# Designing an antibody Fv against a YgiT-type zinc finger protein

Target, a YgiT-type zinc finger protein from Pseudomonadota: MKCPVCGSADLVREKRDMPFTYREQTTVITEVGADWCNACGEALTDPEQSERVMAAIKRFRLQVDAG

Starting antibody Fv: VH: QVQLVQSGAEVKKPGASVKVSCKGSGYNFRDYFIHWVRQAPGQRLEWIGEIAVGLGDAKYNQKFKGRVTLTVDISASTAYMELSSLRSEDTAVYYCARSSIFSNRGMGIWGQGTLVTVSS VL: DVVMTQSPLSLPVTPGEPASISCRSSQSLVDNVGYNFLNWYLQKPGQSPQLLIYGASNRASGVPDRFSGSGSGTDFTLKISRVEAEDVGVYYCMQSLYYPHTFGQGTKVEIK

This is the structural model for those sequences.
Amino acid sequence: MKCPVCGSADLVREKRDMPFTYREQTTVITEVGADWCNACGEALTDPEQSERVMAAIKRFRLQVDAG
Amino acid sequence: QVQLVQSGAEVKKPGASVKVSCKGSGYNFRDYFIHWVRQAPGQRLEWIGEIAVGLGDAKYNQKFKGRVTLTVDISASTAYMELSSLRSEDTAVYYCARSSIFSNRGMGIWGQGTLVTVSS
Amino acid sequence: DVVMTQSPLSLPVTPGEPASISCRSSQSLVDNVGYNFLNWYLQKPGQSPQLLIYGASNRASGVPDRFSGSGSGTDFTLKISRVEAEDVGVYYCMQSLYYPHTFGQGTKVEIK
């Protein structure tokens, strides 16, 4: 399936570690299951993975802001 | 096709407020940051703030301290920027733009812009 | 705030010739894993900005290969190997590592 965002590449279904940077600090969210686009970096996740990733981001931003 | 469609042009008096909408169409609206960027006539682009749509959590440029509020309505796939206590210096085109939470790849999709004119 | 400084601010070019735009930041834009939070946008006349380059050197989807970005830390360059008429507009660099995110002044590229 072509990436619905960029149209430039086929999606790859797999788990990937996802780095996320906030205020010069970086965390890694492990084993994010999605259909990934290698061309534009978009990912299509299911609701469970989306919620897990969003929760991890929220925790990380709170930790960084507290320190 | 992924796109952001903004509300129409507005004319306001000093001291009023304006609320610009930005409706997304496409996939996974919650998995993005929506940024707001403005451009006064002849001036550079200026970042106003961003909201993490899935979290409802916003970060603001301190220059707009207390005057800007970013919100989202996920069920309507729409983000909003409200700017209060308008001044003539706030006359600008206001853009919404989105970036993916899954990558550090910048603002890949932009709205068409909304002209806000503040005149007495 | 991180100051982004572009040069030149006006760049008249002849079609088919190369063009180069410099962007300097007042602070390093690299994070602790080596990613540069420097993007380039083009605003064509009467249009919204469009993303050209992300991470200092990566072309966004659909961007022609005549555009290339380079640099790291505080010094960045956008190059157009052969300028075409459709490339006219204002080019902005933007940093997204520090809050608030900030843009350069813009470089107006026009045909002479």

The site spanned the target's strands around Met18 to Thr26 and Trp36 to Leu44, nearby loops, and a helix carrying Met54, Ile57 and Arg61. All structures and outcomes were computed, so statements about binding describe predicted interface quality and rest on no experiment.

Numbering is sequential along each chain, rather than by an antibody scheme. Antibody residues are marked heavy-chain or light-chain, and unmarked residues belong to the target. Each mutant was made from, and compared with, the best design so far.

## 1. Light-chain position 32

After replacement of light-chain asparagine 32 by aspartate, the antibody was predicted to bind about as before. The CDR-L1 asparagine had hydrogen-bonded to Thr26. Aspartate did so too, adding bonds to the Glu24 and Thr26 backbones and packing against Gln25. These extra contacts brought no clear benefit, and the starting design stayed.

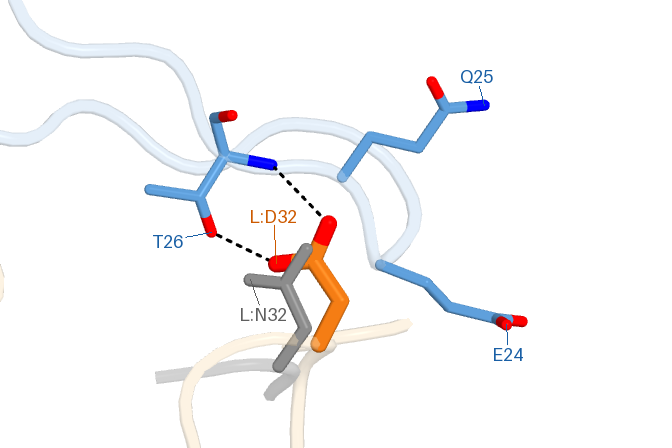
Light-chain asparagine 32 (gray) to aspartate (orange), with target Glu24, Gln25 and Thr26 in blue. Throughout, dashed lines are the polar contacts of just the one model drawn; the discussion ignores those that don't recur across predictions.

## 2. Light-chain position 61

With light-chain serine 61 to leucine, predicted binding went up. This CDR-L2 position exchanged a hydrogen bond to Ser8 for packing against Cys6. Covering a nonpolar patch may have been worth more than a bond that water could also supply. The replacement was kept.

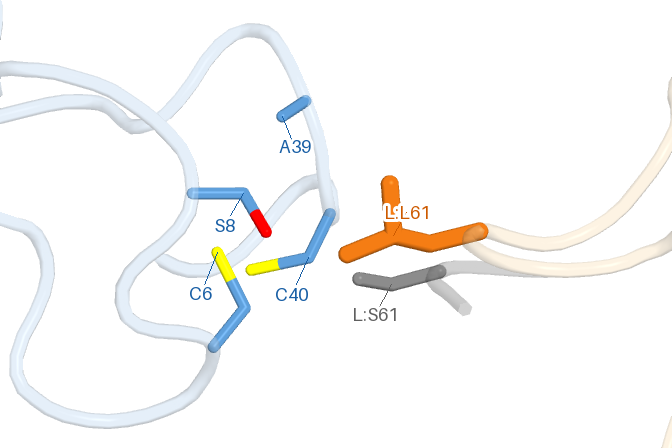
Light-chain serine 61 to leucine, with target Cys6, Ser8, Ala39 and Cys40.

## 3. Heavy-chain position 30, light-chain positions 32 and 97

The predicted consequence of heavy-chain arginine 30 to isoleucine, light-chain asparagine 32 to valine and light-chain leucine 97 to isoleucine was weakened binding. Heavy-chain position 30 still only grazed the helix. Light-chain Val32 met Thr26 without the former hydrogen bond, and light-chain position 97, in CDR-L3, shifted from Glu24 to Thr21. No single replacement could be blamed, and all were dropped.

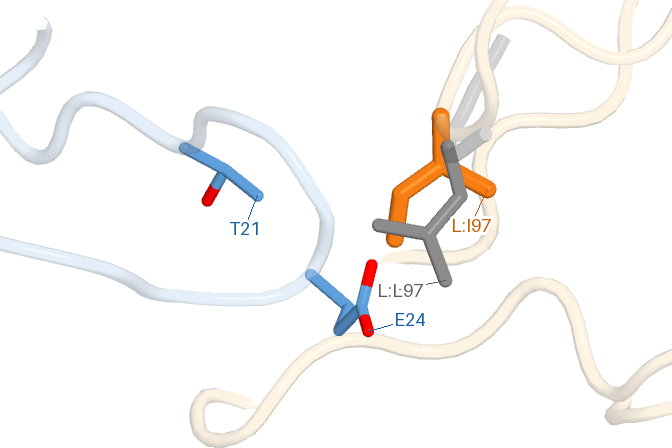
Light-chain leucine 97 to isoleucine, with target Thr21 and Glu24.

## 4. Heavy-chain position 100

Heavy-chain serine 100 to glutamine left the antibody a weaker predicted binder. The CDR-H3 serine had only brushed Gly41 and Glu42, whereas glutamine bonded to the Gly41 backbone and rested against Glu42. However, its loop neighbors lost contacts with Trp36, Ala39 and Gly41, suggesting that the longer side chain displaced them. Serine stayed.

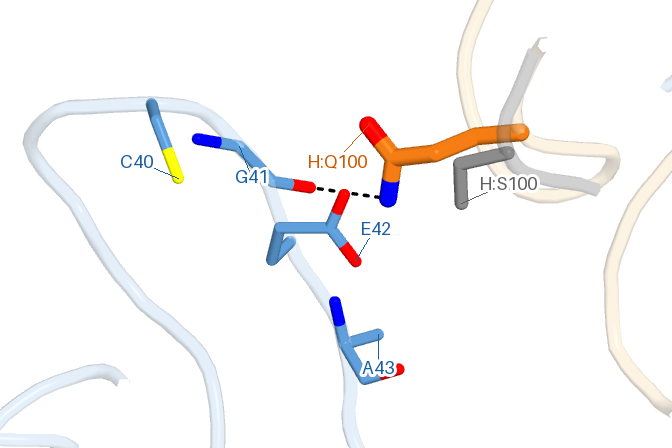
Heavy-chain serine 100 to glutamine, with target Cys40 through Ala43.

## 5. Heavy-chain position 101

The heavy-chain isoleucine 101 to leucine mutant was judged worse in predicted binding than the best design so far. This CDR-H3 residue kept Ile57 and added Met54, but packing against Pro4, Trp36 and Thr26 was lost elsewhere. The different branching may have shifted how the antibody sat, and the mutant was set aside.

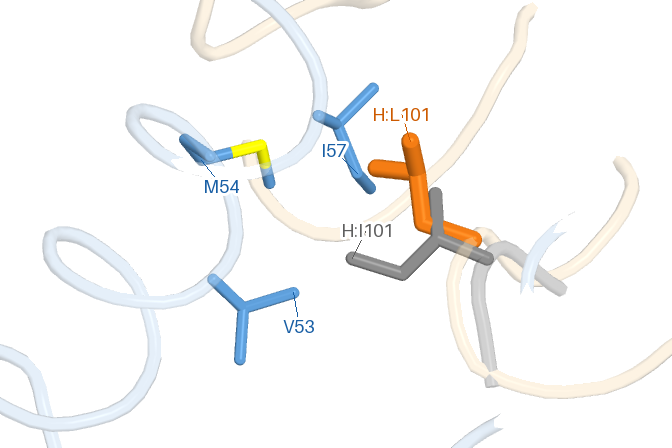
Heavy-chain isoleucine 101 to leucine, with target Val53, Met54 and Ile57.

## 6. Heavy-chain position 52

After heavy-chain alanine 52 to leucine, the antibody was expected to bind more tightly. The CDR-H2 alanine had scarcely reached Met54, while leucine lay against it, plausibly filling a hydrophobic gap beside the helix. Heavy-chain Asn28 also gained a hydrogen bond to Thr45, though heavy-chain Ile101 lost Ile57. The leucine was carried forward.

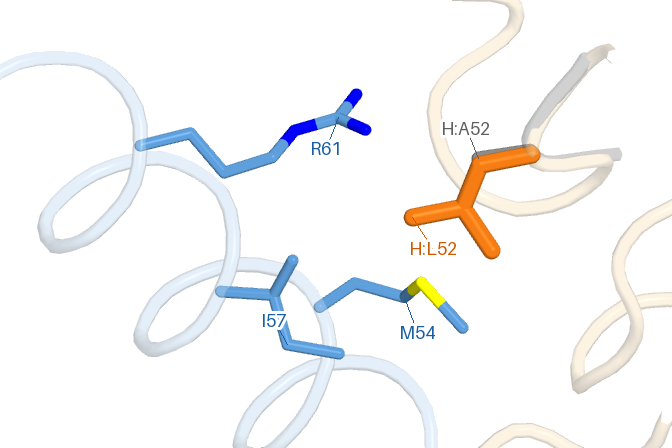
Heavy-chain alanine 52 to leucine, with target Met54, Ile57 and Arg61.

## 7. Light-chain position 32

With light-chain asparagine 32 to glutamate, predicted binding stayed about flat. The asparagine by now only skimmed Glu24 to Thr26. Glutamate leaned on Gln25 and bonded to the Thr26 backbone, but heavy-chain Asn28 lost its bond to Thr45, perhaps offsetting this. The replacement was not adopted.

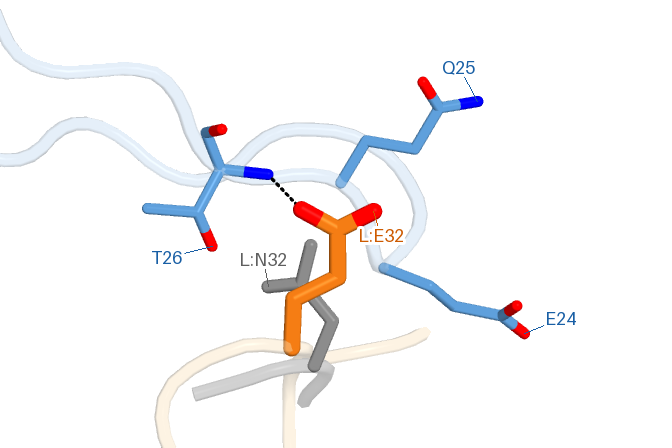
Light-chain asparagine 32 to glutamate, with target Glu24, Gln25 and Thr26.

## 8. Heavy-chain positions 33 and 100, light-chain position 97

The computed consequence of heavy-chain phenylalanine 33 to glutamine, heavy-chain serine 100 to alanine and light-chain leucine 97 to valine was greatly weakened binding. The CDR-H1 phenylalanine had rested against Phe20, and glutamine found no lasting partner. The other two positions kept much the same contacts. Losing the aromatic pairing was therefore a plausible cause, though never tested alone, and heavy-chain Leu52 also left Met54. The mutant was discarded.

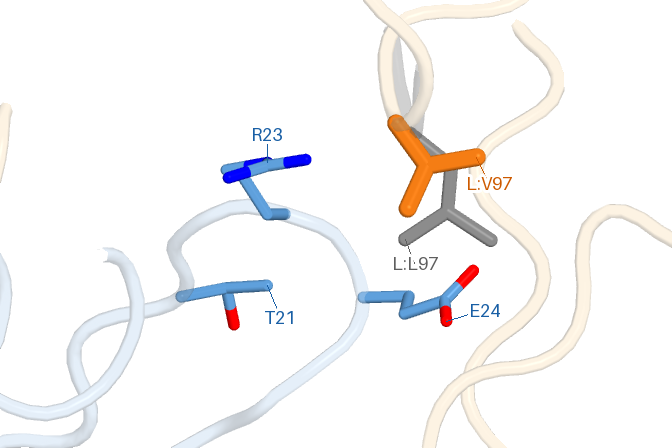
Light-chain leucine 97 to valine, with target Thr21, Arg23 and Glu24.

## 9. Light-chain positions 32, 37 and 98

Three light-chain replacements, asparagine 32 to aspartate, phenylalanine 37 to serine and tyrosine 98 to leucine, left the antibody a stronger predicted binder. Aspartate turned a glancing contact into hydrogen bonds with Glu24 and Thr26 and packing against Gln25 and Thr26. Serine gave up the phenylalanine's contact with Thr21, while leucine met Glu24 as tyrosine had. Heavy-chain contacts shifted too. All three were kept, with the credit unresolved, since the aspartate alone had made little difference earlier.

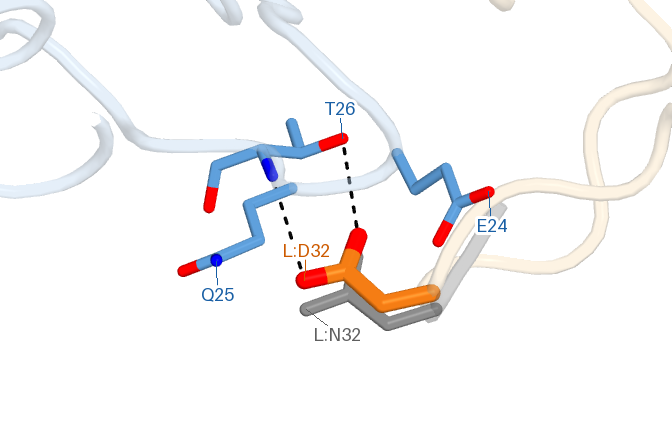
Light-chain asparagine 32 to aspartate, with target Glu24, Gln25 and Thr26.

## 10. Heavy-chain position 105

With heavy-chain arginine 105 to glycine, predicted binding fell sharply. The CDR-H3 arginine had hydrogen-bonded to the Ala39 and Cys40 backbones and lain against Cys40, whereas glycine held nothing steadily. Arginine suits backbone carbonyls well, so its removal probably cost an anchor and may also have loosened the loop. Arginine was retained.

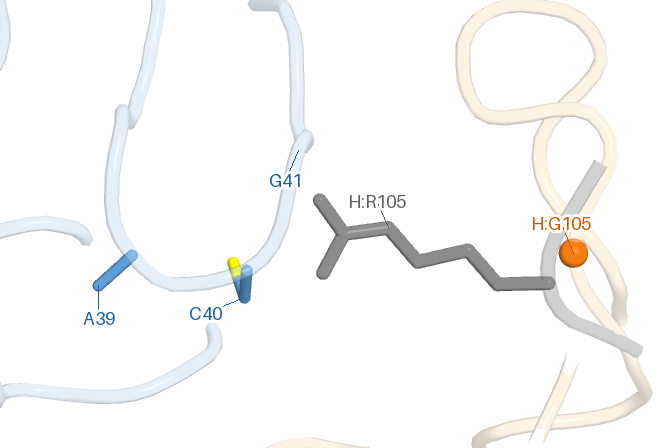
Heavy-chain arginine 105 to glycine, with target Ala39, Cys40 and Gly41.

## 11. Light-chain position 31

The light-chain aspartate 31 to histidine mutant was compared with the best design so far, and its predicted binding was worse. This CDR-L1 residue stayed against Thr21 but traded packing with Glu24 for a bond to the Arg23 backbone. Heavy-chain contacts with Val5 and Met54 were lost, hinting that the bulkier ring disturbed the wider fit. Aspartate stayed.

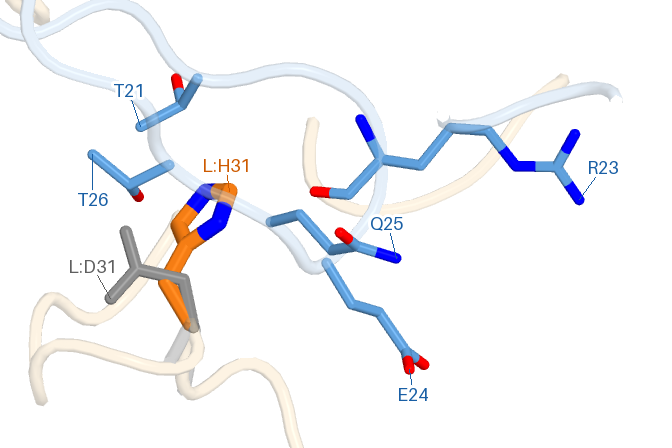
Light-chain aspartate 31 to histidine, with target Thr21 and Arg23 through Thr26.

## 12. Heavy-chain positions 54 and 102, light-chain position 32

After heavy-chain glycine 54 to tryptophan, heavy-chain phenylalanine 102 to tyrosine and light-chain aspartate 32 to methionine, the antibody was predicted to bind more loosely. The CDR-H2 tryptophan settled against Met54, and the CDR-H3 tyrosine kept the phenylalanine's contacts while bonding to Thr45. Methionine still touched Gln25 and Thr26 but lacked the aspartate's hydrogen bonds. That loss may have contributed, although the effects could not be separated. None was kept.

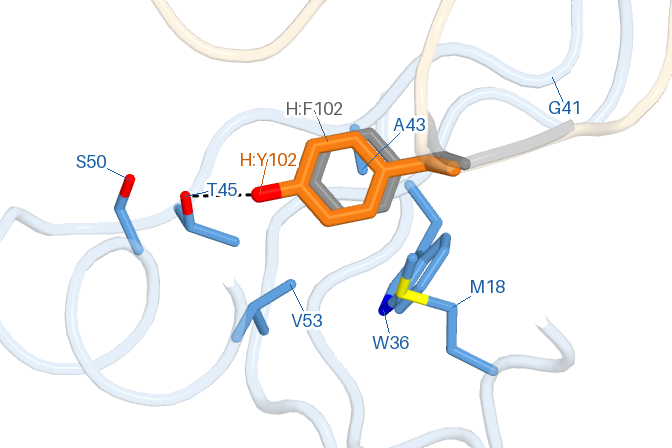
Heavy-chain phenylalanine 102 to tyrosine, with target residues including Met18, Trp36, Ala43 and Thr45.

## 13. Heavy-chain position 29

The modelled consequence of heavy-chain phenylalanine 29 to methionine was roughly preserved binding. The CDR-H1 ring had covered Val5 and Leu44, and methionine made no persistent contact, so that packing apparently contributed little. The design was left unchanged.

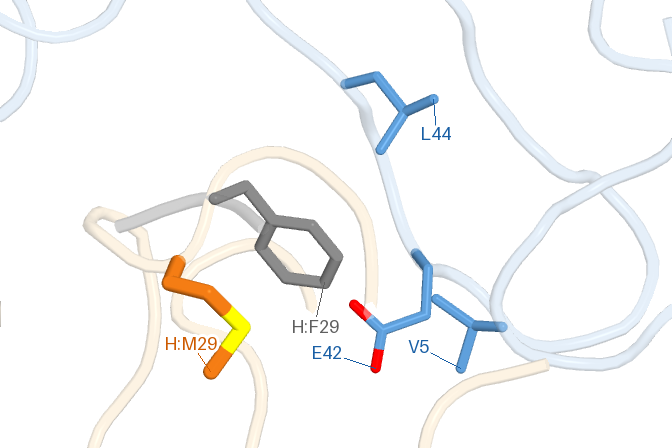
Heavy-chain phenylalanine 29 to methionine, with target Val5, Glu42 and Leu44.

## 14. Heavy-chain positions 100 and 103, light-chain position 32

Heavy-chain serine 100 to aspartate, heavy-chain serine 103 to glycine and light-chain aspartate 32 to asparagine left the antibody a much weaker predicted binder. Heavy-chain Asp100 lost the bond that serine now made to Glu42, possibly through repulsion between the acids. Heavy-chain Gly103 exchanged packing against Gly41 for a backbone bond with Pro19, while light-chain Asn32 kept most of the aspartate's contacts. The cause was not isolated, and the mutant was dropped.

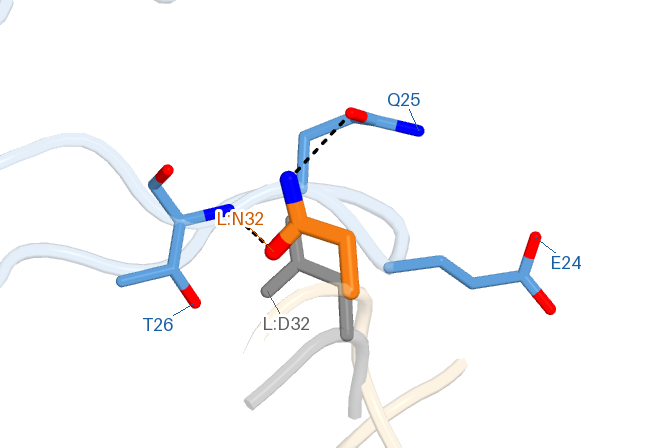
Light-chain aspartate 32 to asparagine, with target Glu24, Gln25 and Thr26.

## 15. Heavy-chain position 27

The heavy-chain tyrosine 27 to arginine mutant was judged about equivalent in predicted binding. The CDR-H1 tyrosine had contacted Pro4 and Leu44, and arginine kept only Leu44. Its long aliphatic stem may have stood in for the ring. Tyrosine remained in the design.

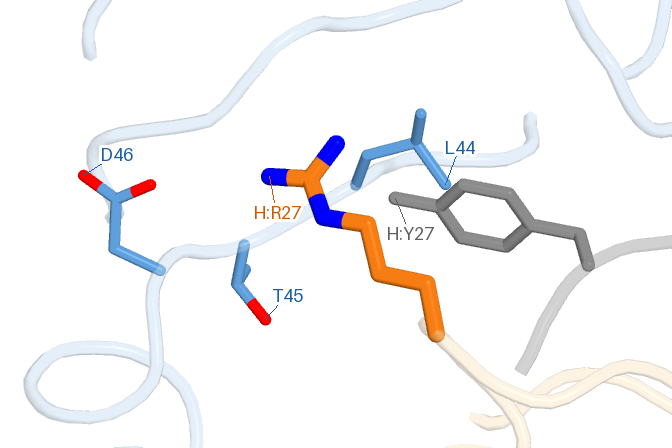
Heavy-chain tyrosine 27 to arginine, with the earlier antibody laid onto the new pose beside target Leu44, Thr45 and Asp46.

## 16. Heavy-chain positions 52, 101 and 102

After the heavy-chain replacements leucine 52 to valine, isoleucine 101 to phenylalanine and phenylalanine 102 to tyrosine, looser binding was predicted. The shorter valine lost Met54. The new phenylalanine kept Ile57 but left Met18 for Phe20 and Val53, and tyrosine added Val53 and a bond to Thr45. CDR-H1 lost packing against Pro4, Val5 and Leu44. The reshaped hydrophobic surface perhaps fitted less well overall, and the set was rejected.

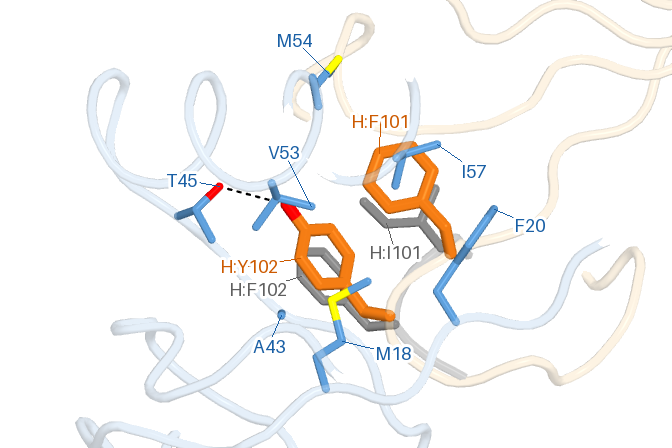
Heavy-chain isoleucine 101 to phenylalanine and phenylalanine 102 to tyrosine, with target residues including Met18, Phe20, Thr45, Val53 and Ile57.

## 17. Heavy-chain position 102

With heavy-chain phenylalanine 102 to arginine, predicted binding went down. Arginine still lay against Met18, Trp36 and Ala43, and a hydrogen bond replaced the packing against Thr45. Placing a charge in this largely nonpolar pocket probably cost more than the bond returned. Phenylalanine stayed.

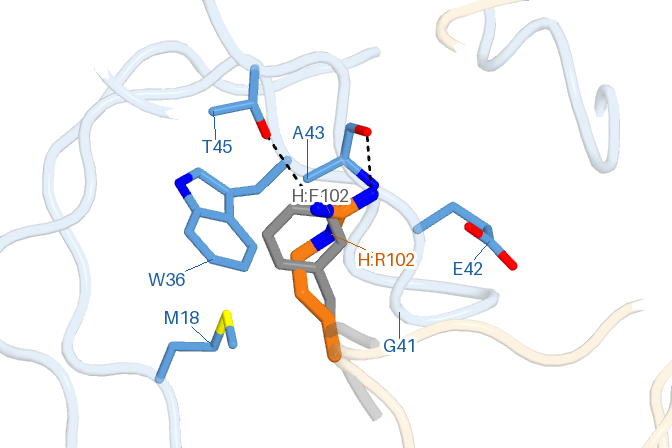
Heavy-chain phenylalanine 102 to arginine, with target residues including Met18, Trp36, Ala43 and Thr45.

## 18. Light-chain position 31

The predicted consequence of light-chain aspartate 31 to glycine was essentially preserved binding. Packing against Thr21 and Glu24 dwindled to a faint touch on Glu24, but light-chain Asp32 picked up Glu24 and may have compensated. The replacement was not taken forward.

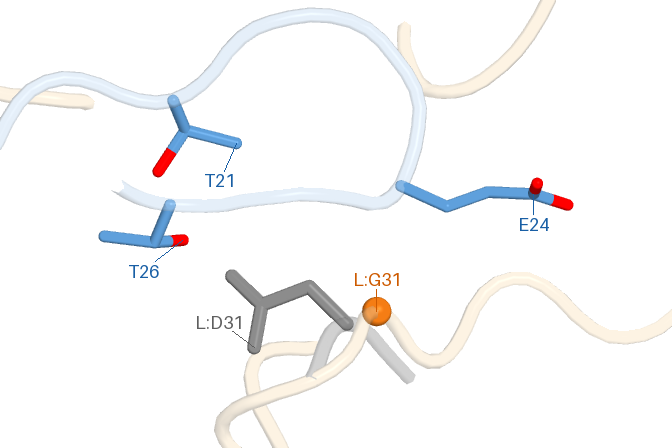
Light-chain aspartate 31 to glycine, with target Thr21, Glu24 and Thr26.

## The best design overall

Mutant 9 was the best design, with far better predicted binding than the start and a confidently modelled interface. It carried heavy-chain Leu52 and light-chain Asp32, Ser37, Leu61 and Leu98.

Final sequence: VH: QVQLVQSGAEVKKPGASVKVSCKGSGYNFRDYFIHWVRQAPGQRLEWIGEILVGLGDAKYNQKFKGRVTLTVDISASTAYMELSSLRSEDTAVYYCARSSIFSNRGMGIWGQGTLVTVSS VL: DVVMTQSPLSLPVTPGEPASISCRSSQSLVDDVGYNSLNWYLQKPGQSPQLLIYGASNRALGVPDRFSGSGSGTDFTLKISRVEAEDVGVYYCMQSLLYPHTFGQGTKVEIK

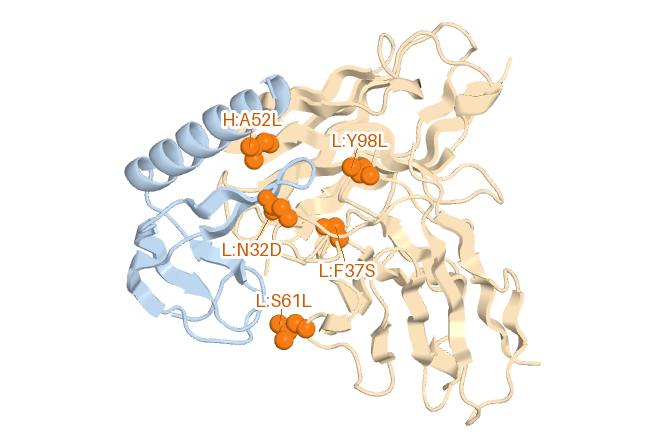
The whole final complex, with the target pale blue, the antibody pale orange and side chains that differ from the start as orange spheres.

## What this target wants from a binder

The predictions favored a hydrophobic center: heavy-chain Phe102 among Met18, Trp36 and Ala43, heavy-chain Ile101 against Met18 and Ile57, heavy-chain Leu52 against Met54, and probably heavy-chain Phe33 against Phe20. They also favored light-chain Leu61 beside Cys6.

The best-supported polar anchor was heavy-chain Arg105 on the Ala39 and Cys40 backbones, and a small serine at heavy-chain position 100 suited Glu42. Light-chain Asp32, along Glu24 to Thr26, was favored only in the mutant that also carried light-chain Ser37 and Leu98. Salt bridges from heavy-chain Asp57 to Arg61 and heavy-chain Arg98 to Glu42 appeared in the model but went untested.

The predictions disfavored glutamine, and possibly an acid, at heavy-chain position 100, leucine at heavy-chain 101, arginine at heavy-chain 102, glycine at heavy-chain 105 and histidine at light-chain 31. They tolerated heavy-chain Arg27, heavy-chain Met29 and light-chain Gly31. Overall, they favored modest nonpolar additions around an undisturbed CDR-H3, and extra hydrogen bonds alone were a poor guide to improvement.